# Designing a minibinder for a Microcystis restriction endonuclease domain-containing protein

The target is a restriction endonuclease domain-containing protein from Microcystis.

Target sequence: MRKKAIYERTFRTPDYFIYDPFDGNSLQGWHLGADQRYHSLERNERGWLWCETLGYWLGTWEGTIDRETAIWARFYDPEGNLIPLPEEAAQEQAAAAQEQAAAAQEQLNATQQALEAERQRSQQLAARLREMGIEL

Starting minibinder: RDRIEFYEFRLPDGTPLFVVFEEDDDGTFTLSVSAVNDAELARFRRRRARSSSSFSRRMRALIASLPSLLRRLQ

Predicted structure:
Amino acid sequence: MRKKAIYERTFRTPDYFIYDPFDGNSLQGWHLGADQRYHSLERNERGWLWCETLGYWLGTWEGTIDRETAIWARFYDPEGNLIPLPEEAAQEQAAAAQEQAAAAQEQLNATQQALEAERQRSQQLAARLREMGIEL
Amino acid sequence: RDRIEFYEFRLPDGTPLFVVFEEDDDGTFTLSVSAVNDAELARFRRRRARSSSSFSRRMRALIASLPSLLRRLQ
């Protein structure tokens, strides 16, 4: 490809990738070696290519973004976790906040139940003491 | 018509990093990533000054993930 030769010889770009979004198997990449030549990157077990300069994987992800289902090119961290899009990151933060609020409400409910149980126990004890002729 | 976008930042050690997205007329895209010296950076900035573009939705998703990835490098 003419662009690849320019990136290799003129720009000397360390990492160069191509992808046809209508062909999920088309992801290719090259890394510039010490010999100033591109060497084809090998796919890992999941079909991903290592981007040495970023320290992240470039791979594919099948799913829906903005109501379009496709095989998307996406980044993964060194541990293999998908890097979230801004909307996905915001949704994760909102879900975490909702979970924290639900936990706080459950704690409040448990405290209120314990308080009511203690009030009932105290009332029962006072009533029993009055039956025994003890004035409170 | 070139559909090209440049994303420029510095790693914590001050090294300039350049990420370039290009989209061909048939929808095929290329991604290039450079950790560059100052001379190479000037070359990329000249390319950026001569370009303007709008990308397909699929390219925008890849580009949009880049800021989150860069925060994790820090």
């Amino acid at each position: 490809m003419r662009k690849k030769a320019i990136y290799e010889r003129t720009f000397r770009t360390p990492d160069y990738f191509i992808y046809d979004p209508f062909d999920g198997n088309s992801l290719q990449g090259w890394h510039l070696g010490a010999d100033q030549r591109y060497h084809s990157l090998e796919r890992n077990e999941r079909g991903w290519l290592w981007c040495e300069t970023l320290g992240y994987w470039l791979g594919t992800w099948e799913g829906t973004i903005d109501r379009e289902t496709a095989i998307w090119a996406r980044f993964y961290d060194p541990e293999g976790n998908l890097i979230p899009l801004p909307e996905e990151a915001a949704q994760e933060q909102a879900a975490a906040a909702q979970e924290q609020a639900a936990a706080a409400q459950e704690q409040l409910n448990a405290t209120q139940q314990a308080l009511e149980a203690e009030r009932q126990r105290s009332q029962q004890l006072a009533a029993r003491l009055r039956e025994m002729g003890i004035e409170l | 018509r070139d559909r090209i976008e440049f994303y420029e930042f510095r790693l914590p050690d001050g090294t300039p990093l350049f990420v370039v997205f290009e989209e061909d007329d048939d929808g095929t895209f290329t991604l290039s990533v450079s950790a560059v010296n100052d001379a190479e950076l000037a070359r990329f900035r000249r390319r950026r000054a001569r370009s303007s573009s709008s990308f397909s939705r699929r390219m925008r998703a890849l580009i949009a993930s880049l800021p989150s990835l860069l925060r994790r490098l820090q």

Every structure here is modelled, and every verdict on binding is predicted from those models rather than measured.

## Helix 2 and strand 3

Round 1 makes the replacement S65W in the binder's helix 2, and predicted binding is essentially unchanged. Serine only brushes the target's Phe75 and Ile83 to Leu85, whereas tryptophan packs against Phe75. Elsewhere, binder Arg57 loses its salt bridge to target Glu68, which may offset that gain. The starting design remains the current lead.

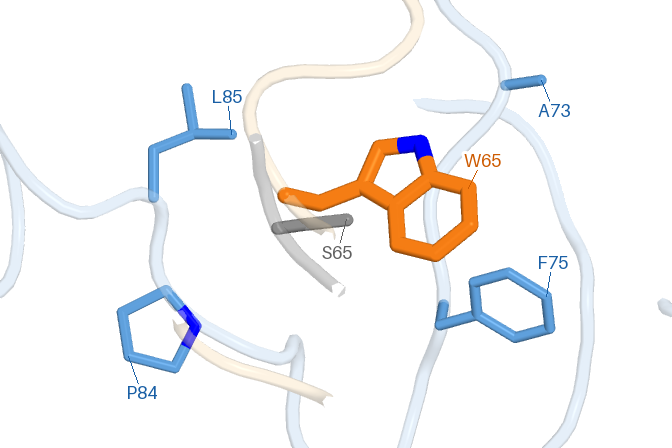
S65W beside target Ala73, Phe75, Pro84 and Leu85, with the old side chain gray, the new one orange and target residues blue. Here and below, any dashes link polar atoms that lie close in one sampled model; the text follows the consensus of the predictions, so the two can differ.

Round 2 pairs L31M in strand 3 with S68Q in helix 2 and is favored by the calculation. Methionine keeps leucine's backbone hydrogen bond to target Phe17 and its packing against Phe17 and Phe75. Glutamine gives up serine's hydrogen bond to the target's Pro84 backbone, while binder Leu62 newly reaches target Leu58 and Arg74. Neither replacement can be credited alone, and both carry forward.

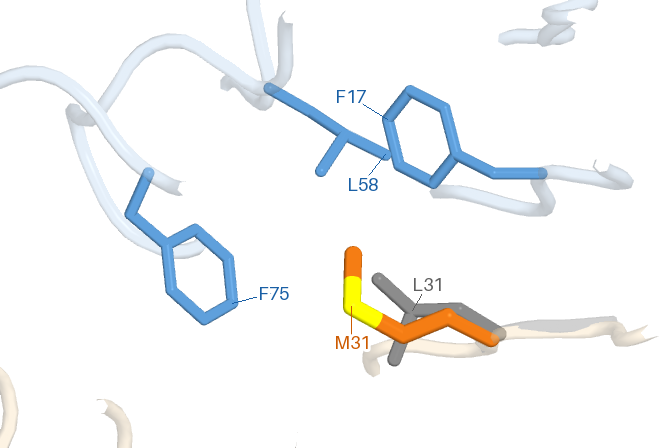
L31M with target Phe17, Leu58 and Phe75.

In round 3, V19A, T30S and L69V together are predicted to weaken binding. In strand 2, Ala19 loses valine's faint contact with target Leu54. Ser30 still meets target Tyr16 and Ile18, and Val69 keeps target Tyr56 and Phe75 while adding Ile83. Each side chain shrinks, so looser packing is plausible, though the contacts single out no cause.

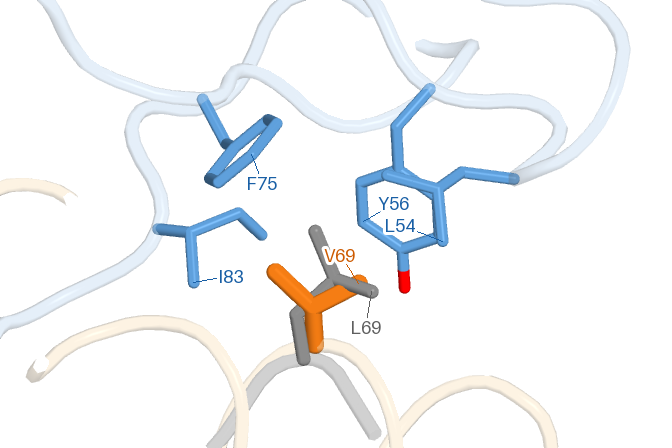
L69V among target Leu54, Tyr56, Phe75 and Ile83.

Round 4 tries R58H in helix 2, and the modelled interaction holds about level. Arginine lies across target Pro21, Phe22, Ala70 and Trp72, hydrogen-bonds to the Pro21 backbone and forms a salt bridge with Glu68. Histidine retains much of the packing and hydrogen-bonds to Glu68, apparently an adequate substitute. The current lead keeps arginine.

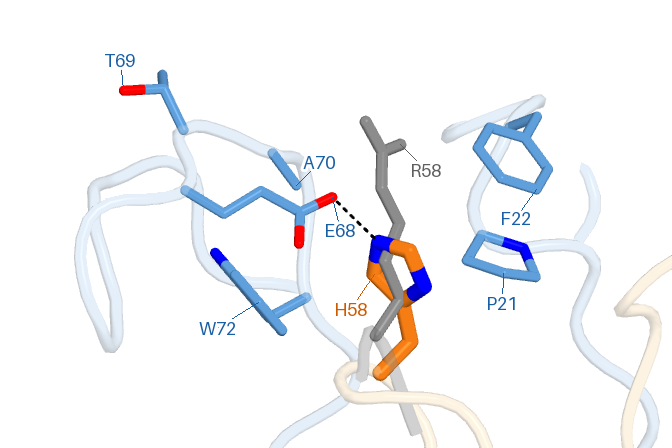
R58H near target Pro21, Phe22, Glu68, Ala70 and Trp72.

Round 5 combines R58K and L62R, giving a far poorer predicted binder. Lys58 retains only target Phe22. Binder Leu62 sits against target Leu58, Ala73, Arg74 and Phe75, but Arg62 instead meets Pro21, Phe22, Trp72 and Glu68, the target patch formerly covered by binder Arg58. A charged side chain probably suits leucine's largely nonpolar site poorly, although the lysine may also contribute.

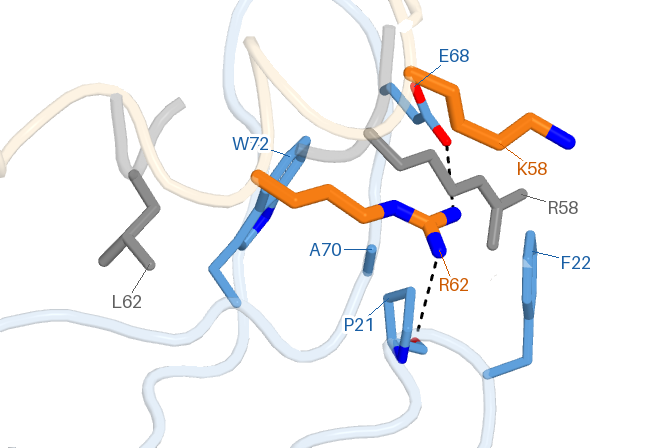
L62R and R58K with target Pro21, Phe22, Glu68 and Trp72, the old binder overlaid on the new pose.

Round 6, L62R with S65I, is strongly disfavored by the calculation. The binder shifts, and Arg62 again occupies the patch around target Pro21 and Glu68, at the expense of binder Arg58. Ile65 replaces serine's glancing contacts with packing against target Leu58, Ala73 and Phe75, without rescuing the design. L62R is the common suspect in these two rounds, but neither isolates it.

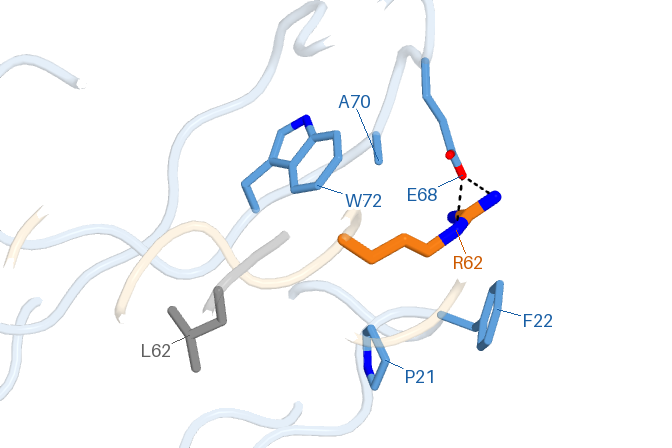
L62R with target Pro21, Phe22, Glu68 and Trp72, the old binder overlaid on the new pose.

Round 7 makes S65F alone, and the modelled interaction gets much weaker. Serine sits lightly beside target Phe75 and Ile83 to Leu85, but the variant cannot be placed reliably on the target, so it has no contacts to interpret. Bulk alone is an unconvincing explanation, since the starting design tolerates tryptophan here.

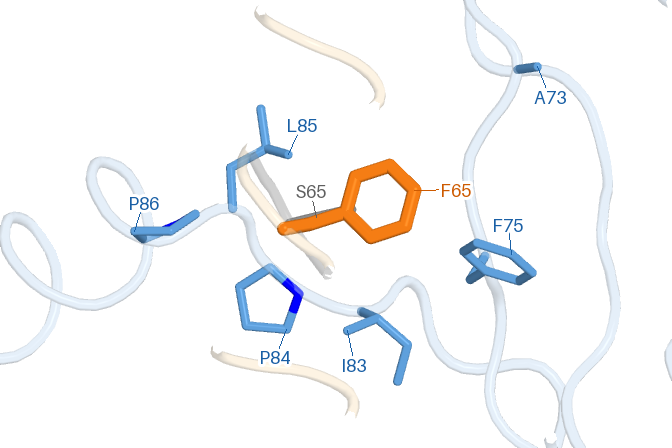
S65F near target Ala73, Phe75 and Ile83 to Pro86.

With F29Y and S65D, round 8 is expected to yield a much weaker binder. In strand 3, Tyr29 preserves phenylalanine's backbone hydrogen bond to target Tyr19 and its contact with Pro21. Asp65 presses against target Phe75, while binder Leu62 and Leu66 lose packing. Putting a carboxylate against a nonpolar ring may be costly, but the tyrosine cannot be cleared.

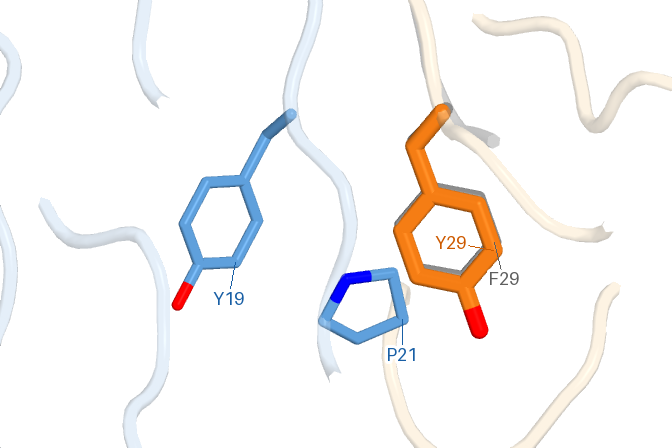
F29Y beside target Tyr19 and Pro21.

Round 9 introduces R47Y, R58N and Q68N, which are predicted to weaken binding. In helix 1, Tyr47 trades arginine's hydrogen bond to target Tyr7 for packing against Phe11. The shorter Asn58 still touches target Pro21 and Trp72 but loses the Glu68 salt bridge and the Pro21 hydrogen bond. Asn68 gains a hydrogen bond to the target's Pro84 backbone, apparently too little compensation. The round 2 design is still the current lead.

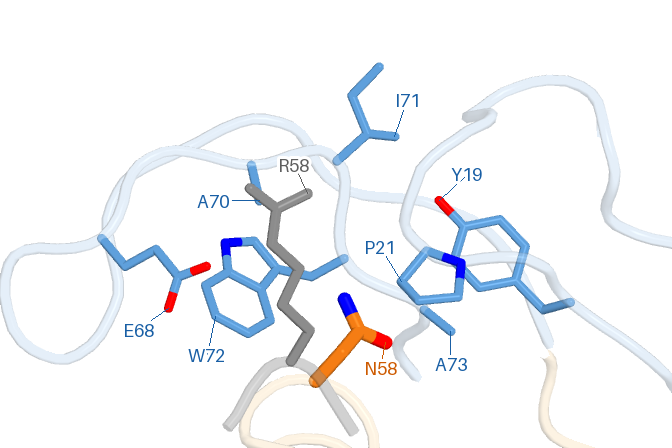
R58N with target Pro21, Glu68, Ala70 and Trp72.

## The strand pairing and its neighbors

Round 10 tests F29L, and the modelled interaction gets stronger. Leucine keeps the backbone hydrogen bond to target Tyr19 and the packing against Pro21, so local contacts do not explain the gain. Elsewhere, binder Met31 reaches target Leu54 and binder Ser65 hydrogen-bonds to the target's Phe75 backbone, while some other contacts disappear. A smaller hydrophobic side chain may let the interface settle differently. F29L joins the current lead.

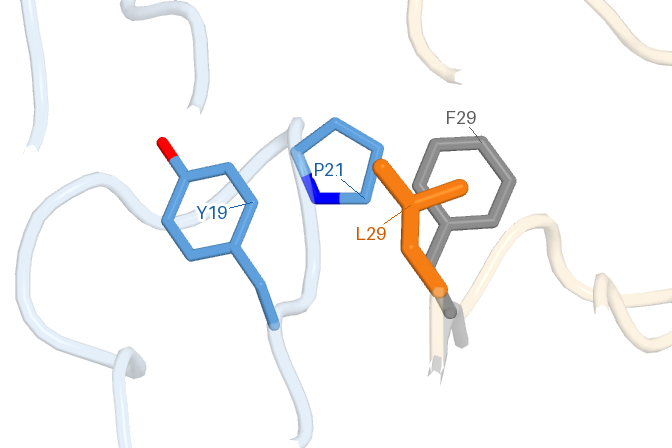
F29L beside target Tyr19 and Pro21.

In round 11, R57L and Q68H leave predicted binding about the same. Leu57 exchanges arginine's salt bridge to target Glu68 for packing against Asp66 and Glu68, and keeps Trp72. Neither glutamine nor histidine at binder position 68 holds a steady contact. This salt bridge seems dispensable, but neither replacement is adopted.

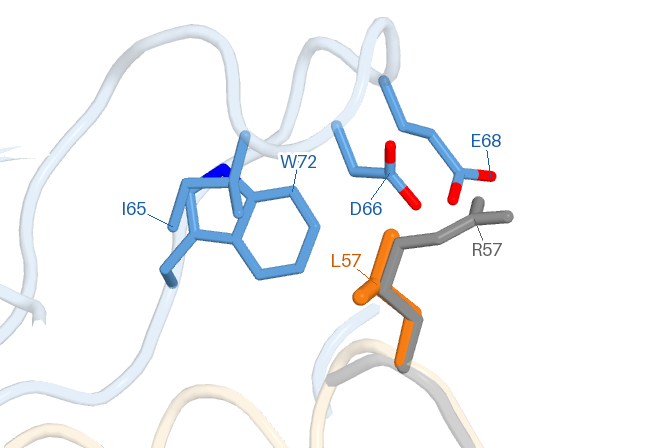
R57L with target Ile65, Asp66, Glu68 and Trp72.

Round 12 brings M31L, S34G and L66F, producing a better predicted binder. The restored Leu31 keeps target Phe17 and Phe75 and touches Leu58 instead of Leu54. Gly34, like serine, only grazes target Thr13 and Pro14. Phe66 drops leucine's contacts with target Leu54 and Tyr56 but keeps Phe75, which binder Phe21 now also reaches. Aromatic packing around that target ring may help, though the credit belongs to the set. All three carry forward.

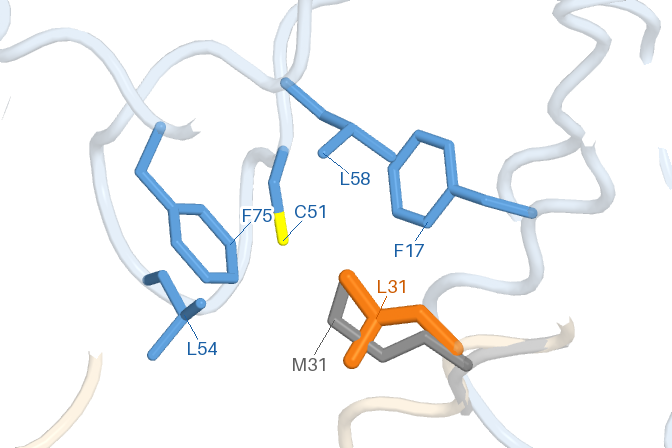
M31L among target Phe17, Cys51, Leu54, Leu58 and Phe75.

The calculation disfavors round 13, T28L with L69W. In strand 3, Leu28 turns threonine's faint contacts into packing against target Tyr19 and Asp20. Trp69 hydrogen-bonds to target Tyr56 but gives up leucine's packing against Tyr56 and Phe75, and binder Phe21 also leaves target Phe75. Disturbing that hydrophobic cluster may outweigh the additions.

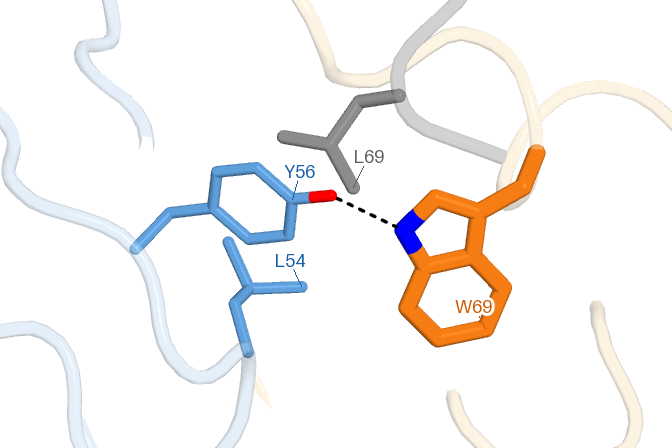
L69W with target Leu54 and Tyr56, the old binder overlaid on the new pose.

Round 14 places L29V and S32K in strand 3, and the result is expected to be a weaker binder. Val29 keeps the backbone hydrogen bond to target Tyr19 but no longer packs against it. Lys32 meets target Phe11 and Tyr16 instead of serine's partner Tyr7, and binder Glu22 loses its polar links to target Lys3 and Tyr7. Either replacement could be responsible.

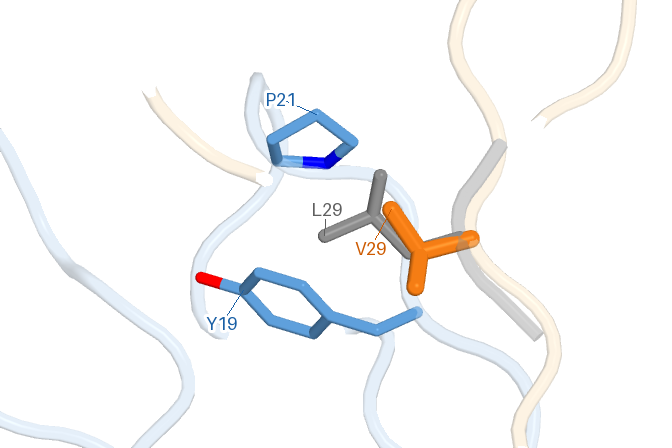
L29V beside target Tyr19 and Pro21.

With T30I, V33I and F66L in round 15, the modelled interaction gets weaker. Ile30 keeps target Tyr16, and Ile33 retains valine's contacts while adding target Phe17. Leu66 has no steady contact, so target Phe75 loses this partner as well as binder Phe21. That fits a role for the aromatic cluster, although the larger strand residues may also matter.

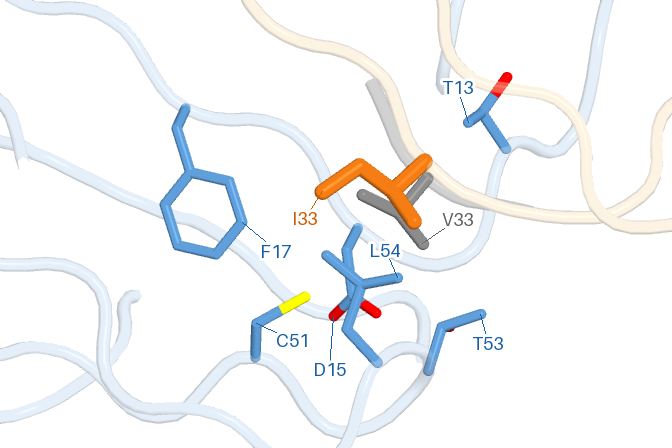
V33I with target Asp15, Phe17, Cys51, Thr53 and Leu54.

## The edges of the interface

Round 16 makes R1Q, E22V and D26R, and the calculation has no clear preference. In strand 2, Val22 swaps glutamate's salt bridge to target Lys3 and hydrogen bond to Tyr7 for packing against Tyr7. In the binder's loops, position 1 stays without a steady contact and Arg26 merely skims target Phe22. The polar links appear replaceable, but the current lead stands.

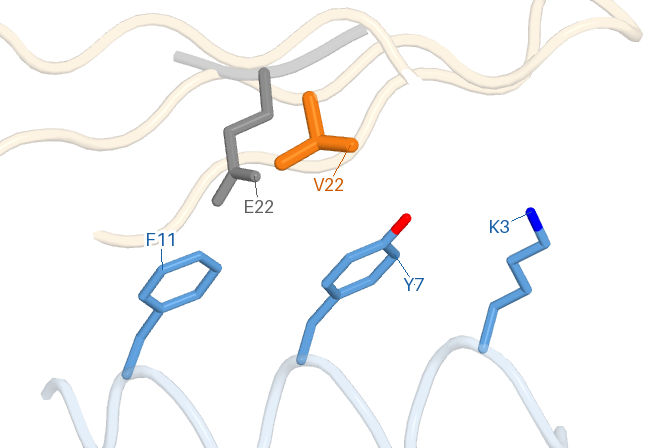
E22V near target Lys3, Tyr7 and Phe11.

Round 17, E40Q with L73F, gives a comparable predicted binder. In helix 1, Gln40 rests against target Phe11 as glutamate does. In helix 2, Phe73 keeps target Tyr56 and adds Leu54, which binder Val33 loses, so packing may simply be redistributed. Neither replacement is kept.

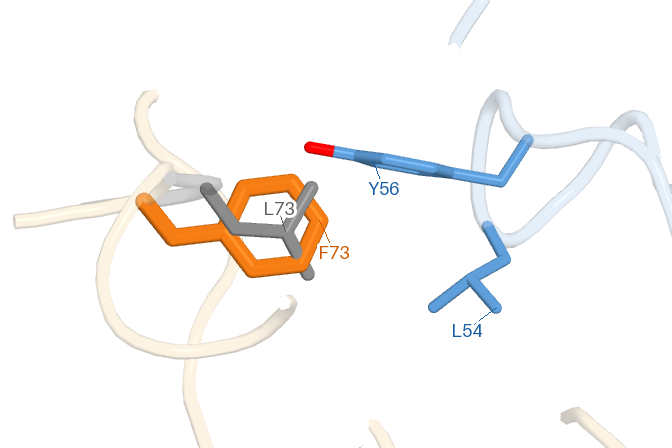
L73F beside target Leu54 and Tyr56.

## The whole interface

The best design overall comes from round 12 and is predicted to bind far better than the start. It carries F29L, S34G, L66F and S68Q, with position 31 back at leucine.

Final sequence: RDRIEFYEFRLPDGTPLFVVFEEDDDGTLTLSVGAVNDAELARFRRRRARSSSSFSRRMRALIASFPQLLRRLQ

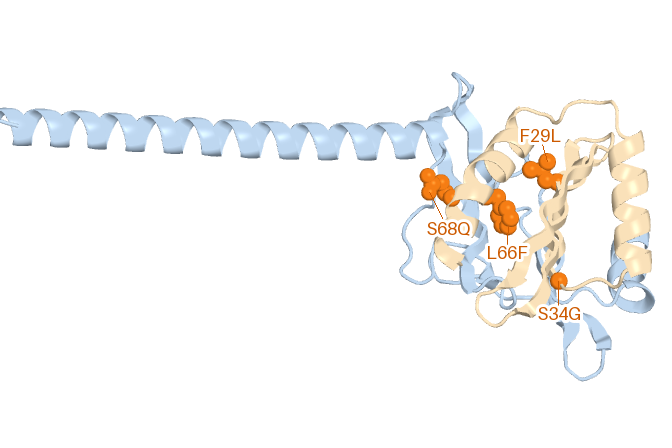
The final complex, with the target pale blue, the binder pale orange and side chains that differ from the start as orange spheres.

The predictions favor a binder strand whose positions 29, 31 and 33 pair through the backbone with target Tyr19, Phe17 and Asp15 and carry hydrophobic side chains. Leucine is preferred to phenylalanine at 29, the only gain traced to a single replacement. Leucine and methionine both appear in favored designs at 31, and valine serves at 33.

They also favor nonpolar cover around target Phe75, supplied by binder Phe21, Leu31, Leu62, Phe66 and Leu69. Binder position 58 suits arginine or histidine, which can pack against target Pro21, Phe22 and Trp72 while bonding to Glu68. Binder positions 22, 40, 57, 68 and 73 appear more permissive.

The predictions argue against phenylalanine at binder position 65, where serine is the safe choice. On the less certain evidence of combined replacements, they also discourage arginine at 62, aspartate at 65, lysine or asparagine at 58, and valine or tryptophan at 69.